The starting design is a 93-residue minibinder that lays its second and third helices against a mostly helical surface of an HTH hxlR-type domain-containing protein from Ktedonobacterales.

Target sequence: MLELIADKWTALIFALLERQPTRFNELQRAIDGISHKVLTQTLRNLEQRGIVQRKITPTNPPAVEYSLSPLGITLIPLMAMLRQWAEEHMEEVEQARLVYGEKEEKIYG

Starting binder: SNRERGKRAQREAIAAIEEVIEETEELIEEAKAAGDKKSEKILKKILKNLKKLLKFVENQPAGTFSEGIRVFIMEVLDKVKIYLGITAAALRQ

Predicted complex (target, then binder):
């Protein structure tokens, strides 16, 4: 079960919505590789947690837009700093895993 | 009740944010003492945004505050604490 912040889809959705309210199809096109089902589930989870808001605009045809809630907006700067740090840190974690993936006790036990 | 669960979730979120604020303030003083102006600047930005989050959470009606919101806030704070730990280790070298 991926955490909202650890989920790559969540981070990308956050980055897109911090700029402007965005329609579902626009989000899907902007996020390379995301399926309709995964985007639907991710947006539903964020909405249920109060991070994303869904609005239906009375146009013809009606338009559905997603935006950050007031809580989501408050978190933008922290999320941006954490995303940048995580990108830098991922290489260190991956290299450590490759070098020290074996346990010392297996050698002696 | 939902109202009582919301009040507890809100109090727990506030306490957690306050803890990370205190940790950030201590680390800012360490960065100042080390002369690390880059770390000091970044840490002050983190502190500013943690205080905005605290004010936002404090102003939410308890009945509208949920366990899902608390969990999301805790997840953000956990990542901030990892960043603070790495920064602290670098300053003490």
């Amino acid at each position: 079960m991926l955490e909202l912040i650890a989920d790559k889809w969540t981070a990308l959705i956050f980055a897109l919505l911090e700029r402007q309210p965005t329609r579902f199809n626009e989000l899907q096109r902007a996020i390379d590789g995301i399926s309709h089902k995964v985007l639907t589930q991710t947006l539903r989870n964020l909405e249920q947690r109060g991070i994303v808001q869904r609005k239906i605009t009375p146009t013809n045809p009606p338009a559905v837009e997603y935006s950050l809630s007031p809580l989501g907006i408050t978190l933008i700067p922290l999320m941006a700093m954490l995303r940048q740090w995580a990108e830098e840190h991922m290489e260190e974690v991956e290299q450590a895993r490759l070098v020290y993936g074996e346990k010392e006790e297996k050698i002696y036990g | 009740s939902n109202r009582e669960r919301g009040k507890r979730a809100q109090r727990e979120a506030i306490a957690a944010i306050e803890e990370v604020i205190e940790e950030t303030e201590e680390l800012i003083e360490e960065a100042k003492a080390a002369g690390d102006k880059k770390s000091e600047k970044i840490l002050k930005k983190i502190l500013k945004n943690l205080k905005k989050l605290l004010k936002f959470v404090e102003n939410q009606p308890a009945g509208t505050f949920s366990e899902g919101i608390r969990v999301f806030i805790m997840e953000v704070l956990d990542k901030v604490k990892i960043y603070l730990g790495i920064t602290a280790a670098a300053l003490r070298q």

The binder's helix 2 runs along the target from Pro70 to Met81, while helix 3 covers a leucine-rich patch and reaches the target's Arg49 at one end and Trp85 at the other. All structures and binding changes described here are computed predictions, not measurements. Each mutant is built on and compared with the incumbent, the best design so far.

## Mutant 1: F56S and Y83K

The binder's Phe56, in helix 2, rests on target Pro70, Leu71 and Thr74, and its Tyr83, in helix 3, on target Trp85. With F56S and Y83K, is predicted binding tightened or loosened?

Seemingly neither, and the starting design stays. The mutant cannot be placed reliably on the target, so contacts do not explain why losing both rings makes so little difference.

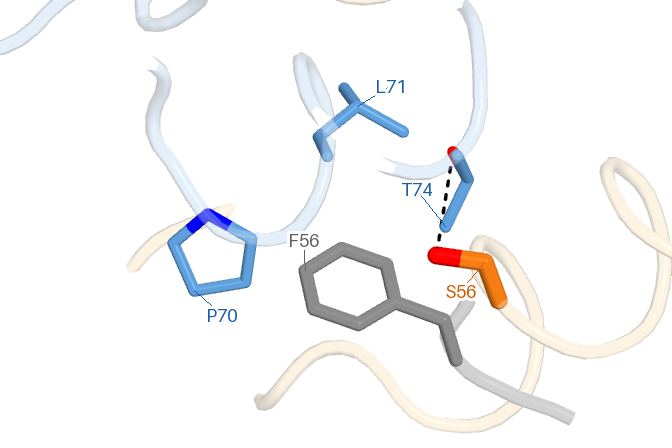
F56S beside target Pro70, Leu71 and Thr74, with the old side chain gray, the new one orange and target residues blue. The close-ups each come from a single predicted structure, whose polar contacts are dashed; the text counts only contacts that most of the models share.

## Mutant 2: K52L

The binder's Lys52, in helix 2, only grazes target Thr74. What verdict describes the predicted binding consequence of K52L?

None. The leucine finds no lasting contact with the target, which suggests a peripheral position, and it is not kept.

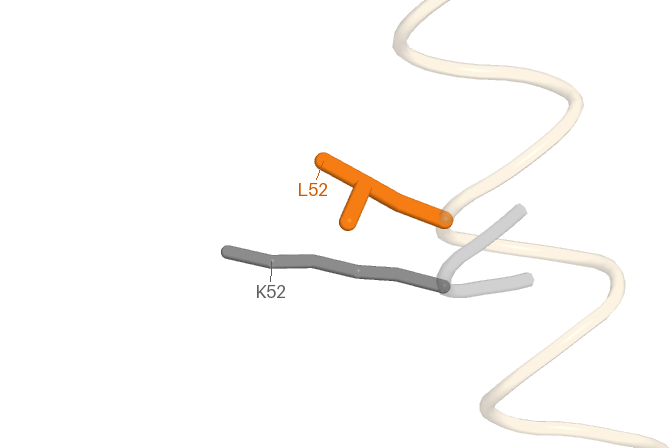
K52L, with no target residue near enough to draw.

## Mutant 3: E75S

The binder's Glu75, in helix 3, forms a salt bridge with target Arg49. Does E75S improve, impair or maintain modelled binding?

It likely maintains it, and the incumbent stays. The short, neutral serine has no steady partner, so the bridge seems to add little here, perhaps because pairing charges costs them favorable contact with water.

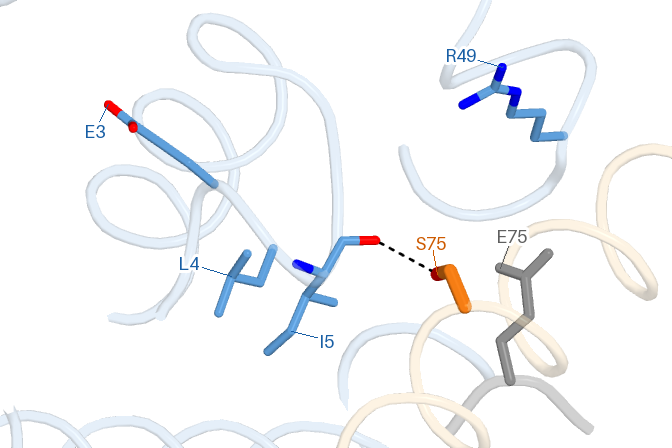
E75S with target Glu3, Leu4, Ile5 and Arg49.

## Mutant 4: V76A and I86M

In the binder's helix 3, Val76 lies against target Leu75 and Leu78, and Ile86 against target Trp85. Does V76A with I86M help or hurt?

It hurts predicted binding and is dropped. No trustworthy arrangement of the complex emerges. Alanine may leave a gap over the leucines, but its effect cannot be separated from the methionine's.

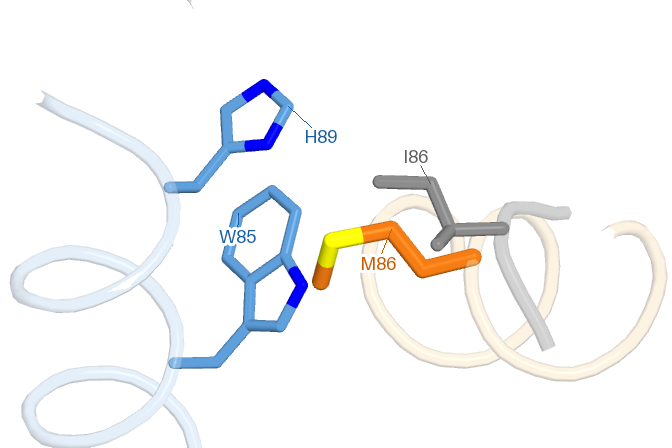
I86M, laid onto the earlier design's pose, with target Trp85 and His89.

## Mutant 5: F72W and K79M

In the binder's helix 3, Phe72 meets target Ile51 and Leu75, and Lys79 meets target Ile5 and Leu82. Would you expect F72W with K79M to loosen the binder's hold?

No, the computed hold is about the same, and neither change is kept. Where this mutant sits is uncertain, so the result says little about whether tryptophan fits.

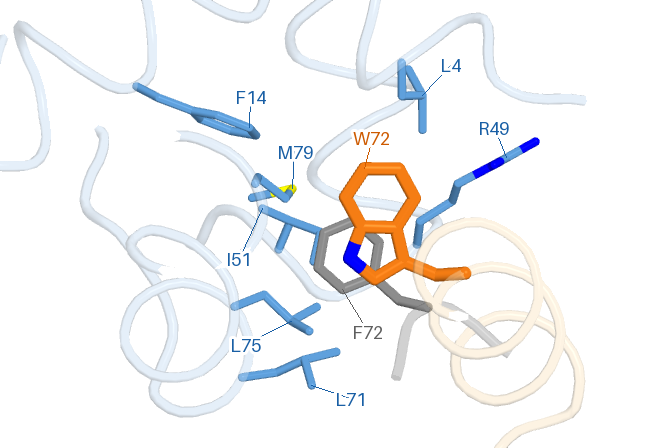
F72W among target residues including Arg49, Ile51, Leu71 and Leu75.

## Mutant 6: I46L

The binder's Ile46, in helix 2, just brushes target Leu78 and Met81. Does I46L gain or lose affinity compared with the incumbent?

It gains predicted affinity and becomes the incumbent. The new leucine settles against target Met81, although binder Val76 loses touch with target Leu78. Leucine branches farther from the backbone than isoleucine and generally suits helices better, so both fit and helix stability may contribute.

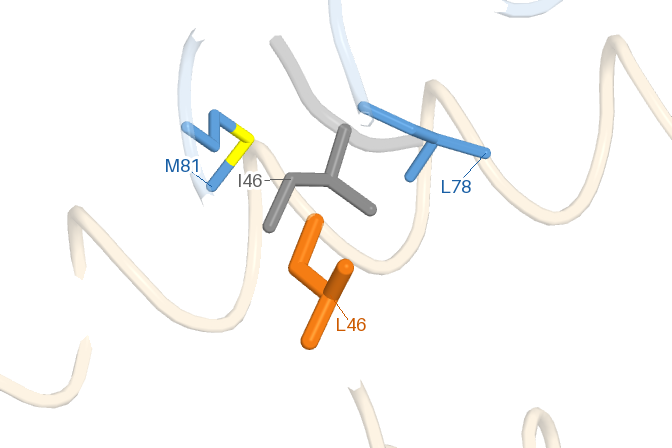
I46L with target Leu78 and Met81.

## Mutant 7: E75K and Y83P

The binder's Glu75 pairs with target Arg49, and its Tyr83 leans on target Trp85. With E75K and Y83P, is binding tightened or loosened?

Loosened, by the look of the prediction, so both are discarded. The lysine puts a positive charge near target Arg49, and the proline still meets target Trp85. Charge repulsion, a helix strained by proline, or both could be responsible.

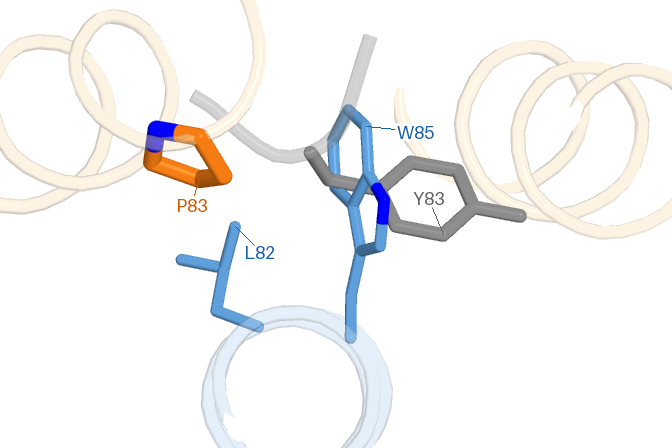
Y83P with target Leu82 and Trp85.

## Mutant 8: L53W

The binder's Leu53, in helix 2, nestles among target Thr74, Leu75 and Leu78. What is the predicted binding consequence of L53W?

Decline, so leucine stays. Tryptophan keeps both target leucines but gives up Thr74. Target Leu78 also trades binder Asn49 for binder Val76, suggesting that the bulky ring disturbs the surrounding fit.

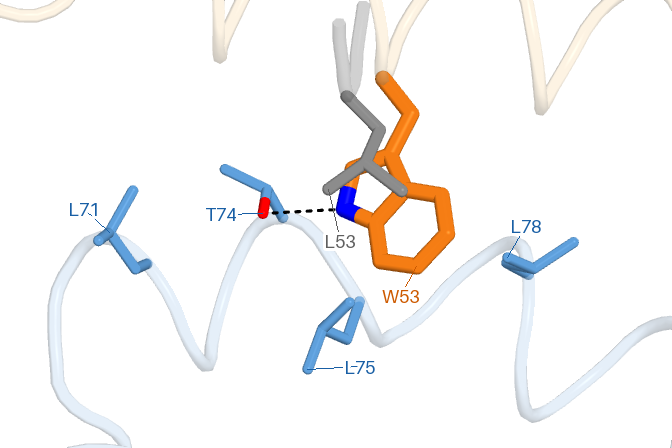
L53W with target Leu71, Thr74, Leu75 and Leu78.

## Mutant 9: V80E

In the incumbent, Val80 of helix 3 makes only light contact with target Leu82. Is V80E expected to improve, impair or maintain binding?

It likely impairs it severely, and is rejected. There is no dependable pose to inspect, but a plausible cause is the cost of burying a negative charge against a nonpolar surface.

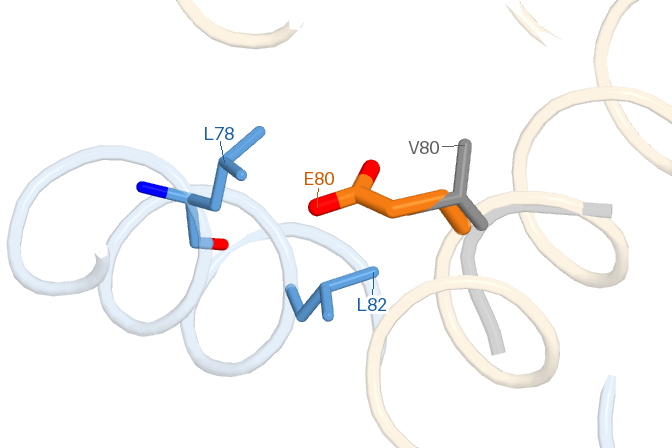
V80E, laid onto the earlier design's pose, with target Leu78 and Leu82.

## Mutant 10: I42V and K79A

The binder's Ile42, in helix 2, skims target Met81, while its Lys79 lies across target Leu4, Ile5 and Leu82. Does I42V with K79A help or hurt predicted binding?

Neither, and the incumbent stands. The valine still skims target Met81, the alanine retains only target Leu82, and binder Ile82 picks up target Leu2. The lysine's reach may be dispensable, or the new contact may offset its loss.

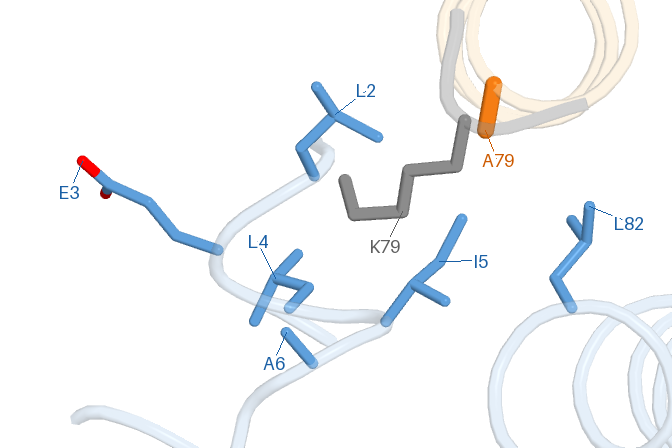
K79A with target Leu2 through Ala6 and Leu82.

## Mutant 11: I69S

The binder's Ile69, early in helix 3, sits against target Leu71. Would you expect I69S to loosen the binder's hold?

No, it greatly tightens the modelled hold, and joins I46L in the incumbent. Binder Ser69 makes a backbone-to-backbone hydrogen bond with target Arg49 and a further bond to that residue's backbone, while binder Ile73 takes up target Leu71. A small polar side chain probably lets the chains approach closely enough to bond.

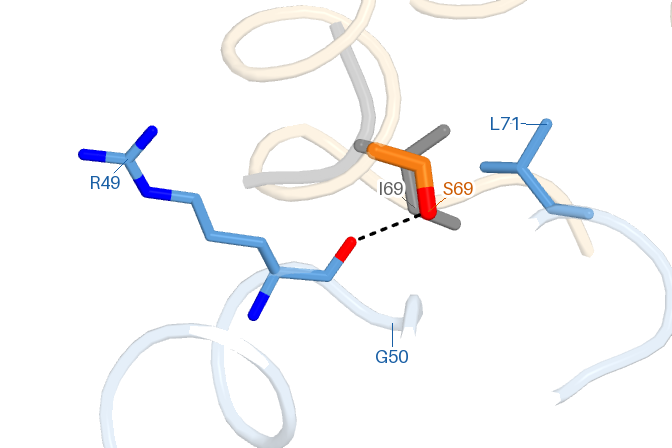
I69S with target Arg49, Gly50 and Leu71.

## Mutant 12: N49R and K52R

In the binder's helix 2, Asn49 touches target Pro77 and Leu78, and Lys52 grazes target Thr74. Does N49R with K52R gain or lose affinity?

It loses predicted affinity and is set aside. The arginines keep the old partners, but binder Leu50 and Leu53 part from target Leu78, and binder Phe72 from target Leu46. The added bulk may unsettle nearby packing, though neither change is tested alone.

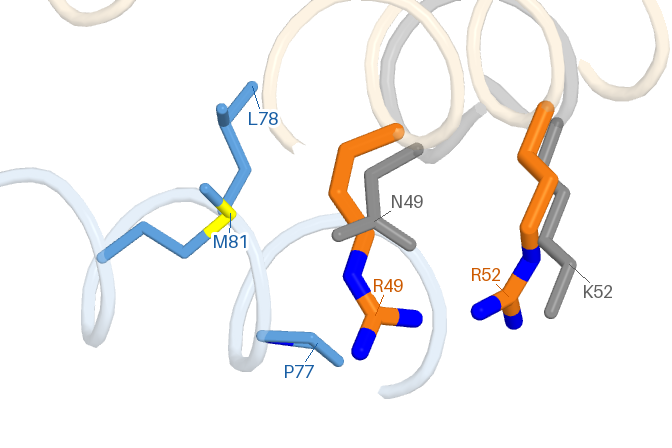
N49R and K52R with target Pro77, Leu78 and Met81.

## Mutant 13: F56I and G68D

The binder's Phe56 covers target Pro70, Leu71 and Thr74, and its Gly68, in helix 3, scarcely reaches target Gln48 and Arg49. With F56I and G68D, is binding tightened or loosened?

Loosened, going by the model, and neither is kept. Isoleucine retains the ring's partners and aspartate meets target Arg49. Binder Phe72 and Val76 gain contacts, but helix 2 loses some with target Pro77 and Thr74, and binder Ser69 loses its backbone-to-backbone bond. Either change might cause this apparently unfavorable trade.

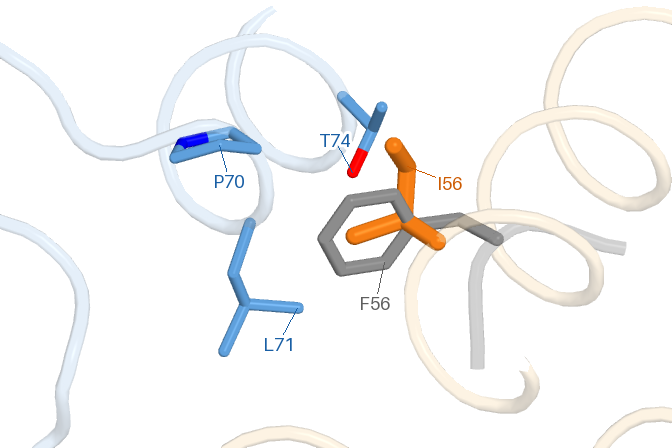
F56I with target Pro70, Leu71 and Thr74.

## Mutant 14: Y83V

The binder's Tyr83 rests against target Trp85. Which verdict sums up the computed effect of Y83V on binding?

Decline, and the incumbent is unchanged. Valine still touches the tryptophan, and binder Phe72 gains target Met79. The likely cost is that valine offers less surface than an aromatic ring.

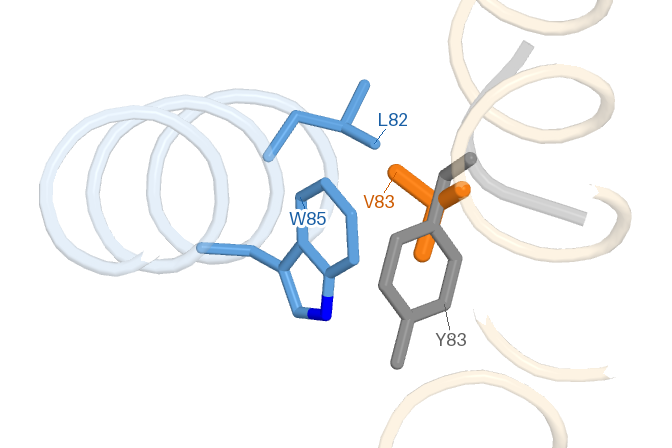
Y83V with target Leu82 and Trp85.

## Mutant 15: K45L and F56V

In the binder's helix 2, Lys45 lies along target Met81, and Phe56 spans target Pro70, Leu71 and Thr74. Does K45L with F56V improve, impair or maintain predicted binding?

It likely impairs it, so both are dropped. Leucine keeps target Met81, but valine falls short of target Leu71. Among other rearrangements, binder Asn49 leaves target Pro77 and binder Ser69 again loses its backbone-to-backbone bond. The resemblance to mutant 13 points toward the missing ring, though no mutant isolates it and mutant 1 shows no penalty.

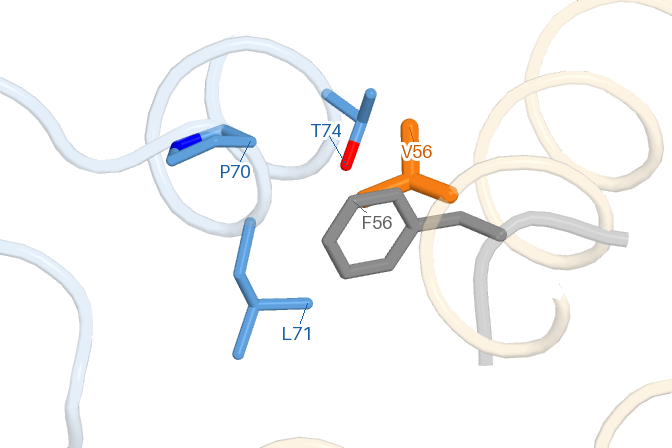
F56V with target Pro70, Leu71 and Thr74.

## Mutant 16: Y83V and I86H

The binder's Tyr83 and Ile86 both touch target Trp85, and the isoleucine now also meets target Glu92, Val93 and Ala96. Does Y83V with I86H help or hurt?

It helps predicted binding, and both changes enter the incumbent. Both new residues contact target Trp85, and the histidine also touches target Met1 and hydrogen-bonds to target Glu92. Since Y83V alone sets the same incumbent back, the credit goes to I86H, probably because its ring can both pack and bond.

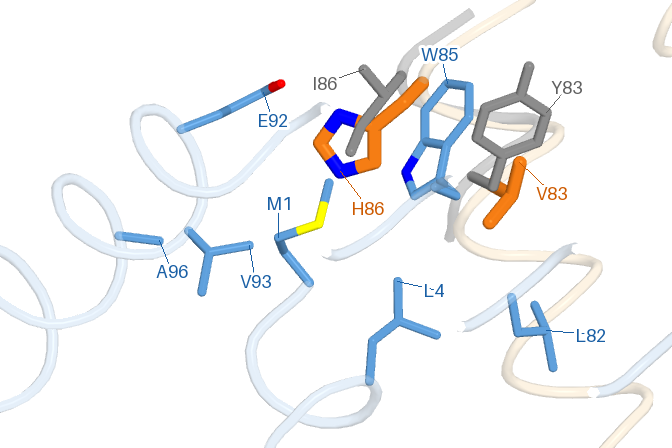
I86H and Y83V with target residues including Met1, Trp85 and Glu92.

## Mutant 17: L46E

The binder's Leu46 presses against target Met81. Does L46E gain or lose affinity relative to the incumbent?

It loses a great deal of predicted affinity, and leucine stays. The mutant's placement is too uncertain to read, but a carboxylate presumably suits the nonpolar methionine much less than leucine or isoleucine does.

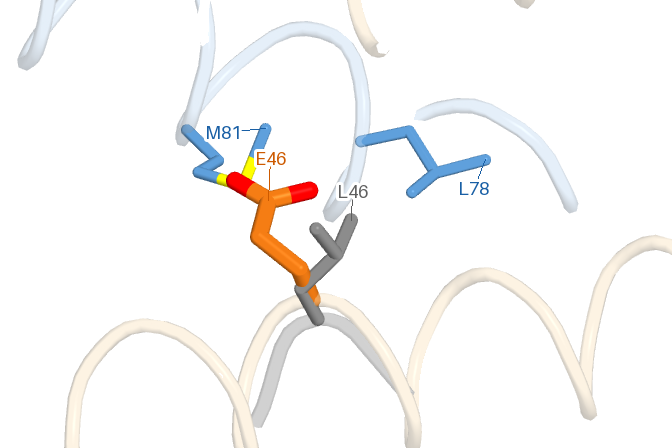
L46E, laid onto the earlier design's pose, with target Leu78 and Met81.

## Mutant 18: F72W

The binder's Phe72 is now surrounded by target Thr10, Leu46, Arg49, Ile51 and Leu75. Would you expect F72W to loosen this binder's hold?

Yes, the predicted hold loosens sharply, and phenylalanine stays. Tryptophan meets target Ile51, Leu71, Gly72 and Leu75. Binder Val76 and Val83 gain contacts, but binder Ser69 loses its hydrogen bonds to target Arg49. The larger ring may prevent that close approach, which could explain the lack of a penalty in mutant 5, a design without Ser69 that also carries K79M.

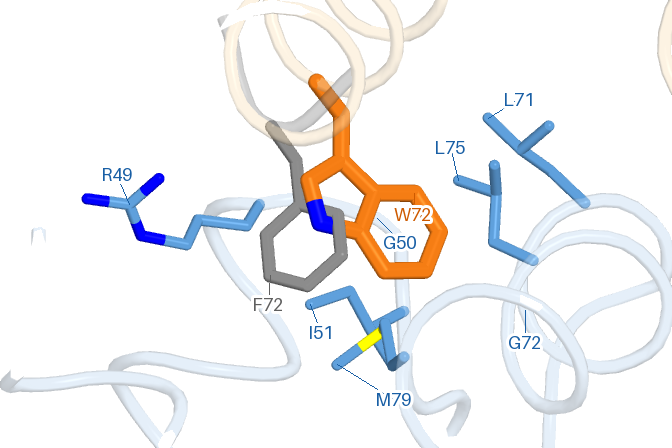
F72W among target residues including Arg49, Ile51, Leu71, Gly72 and Leu75.

## Mutant 19: V80R

The binder's Val80 sits against target Leu82. With V80R, is binding tightened or loosened?

Greatly loosened, by the look of the prediction, so valine stays. Arginine reaches target Leu78 and Leu82, but the binder shifts, its Ser69 losing the bonds to target Arg49 and its Asn49 leaving target Pro77. Together with V80E, this suggests that the patch accepts a longer, charged side chain poorly, whatever its sign.

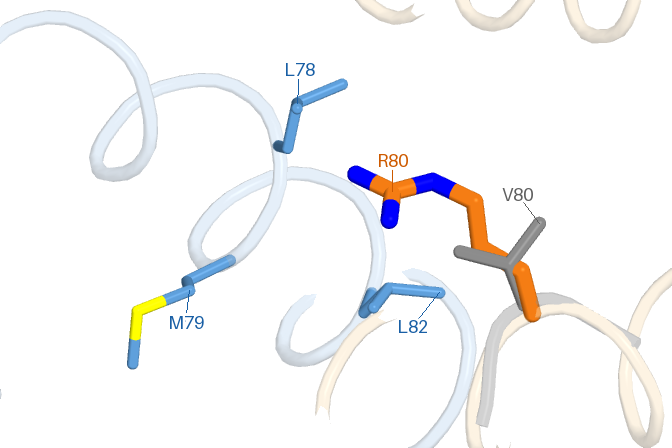
V80R, with the old binder laid onto the new pose, beside target Leu78, Met79 and Leu82.

## The resulting design

The best design is mutant 16, which carries I46L, I69S, Y83V and I86H. It is predicted to bind far better than the start, and its interface is modelled with confidence.

Its sequence: SNRERGKRAQREAIAAIEEVIEETEELIEEAKAAGDKKSEKILKKLLKNLKKLLKFVENQPAGTFSEGSRVFIMEVLDKVKIVLGHTAAALRQ

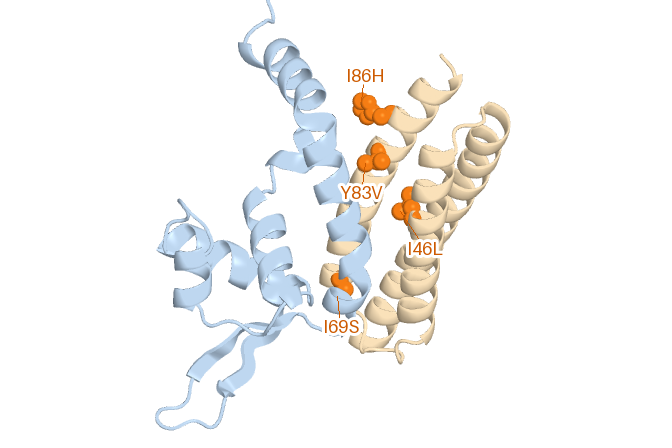
The whole final complex, with the target pale blue, the binder pale orange and side chains that differ from the start as orange spheres.

## What the target wants

The predictions favor a nonpolar core of moderately sized binder side chains: Leu46 against target Met81, Leu53 against target Thr74, Leu75 and Leu78, Phe72 beside target Ile51, and Val80 against target Leu82. Binder Phe56 and Val76 also seem worth keeping, though the evidence comes only from paired changes.

Toward the ends of helix 3, they favor hydrogen bonding, with a small serine at binder position 69 for the backbone of target Arg49 and a histidine at 86 for target Glu92. Valine at binder position 83 is acceptable alongside that histidine, but tyrosine does better in the direct comparison. The binder's Lys52, Glu75 and Lys79 appear more forgiving, as each can lose its charge with little predicted effect.

The predictions argue most strongly against glutamate at binder position 46, either charge at 80, and tryptophan at 72 once Ser69 is present. They also disfavor tryptophan at 53, arginines at 49 and 52 together, and lysine at 75 combined with proline at 83.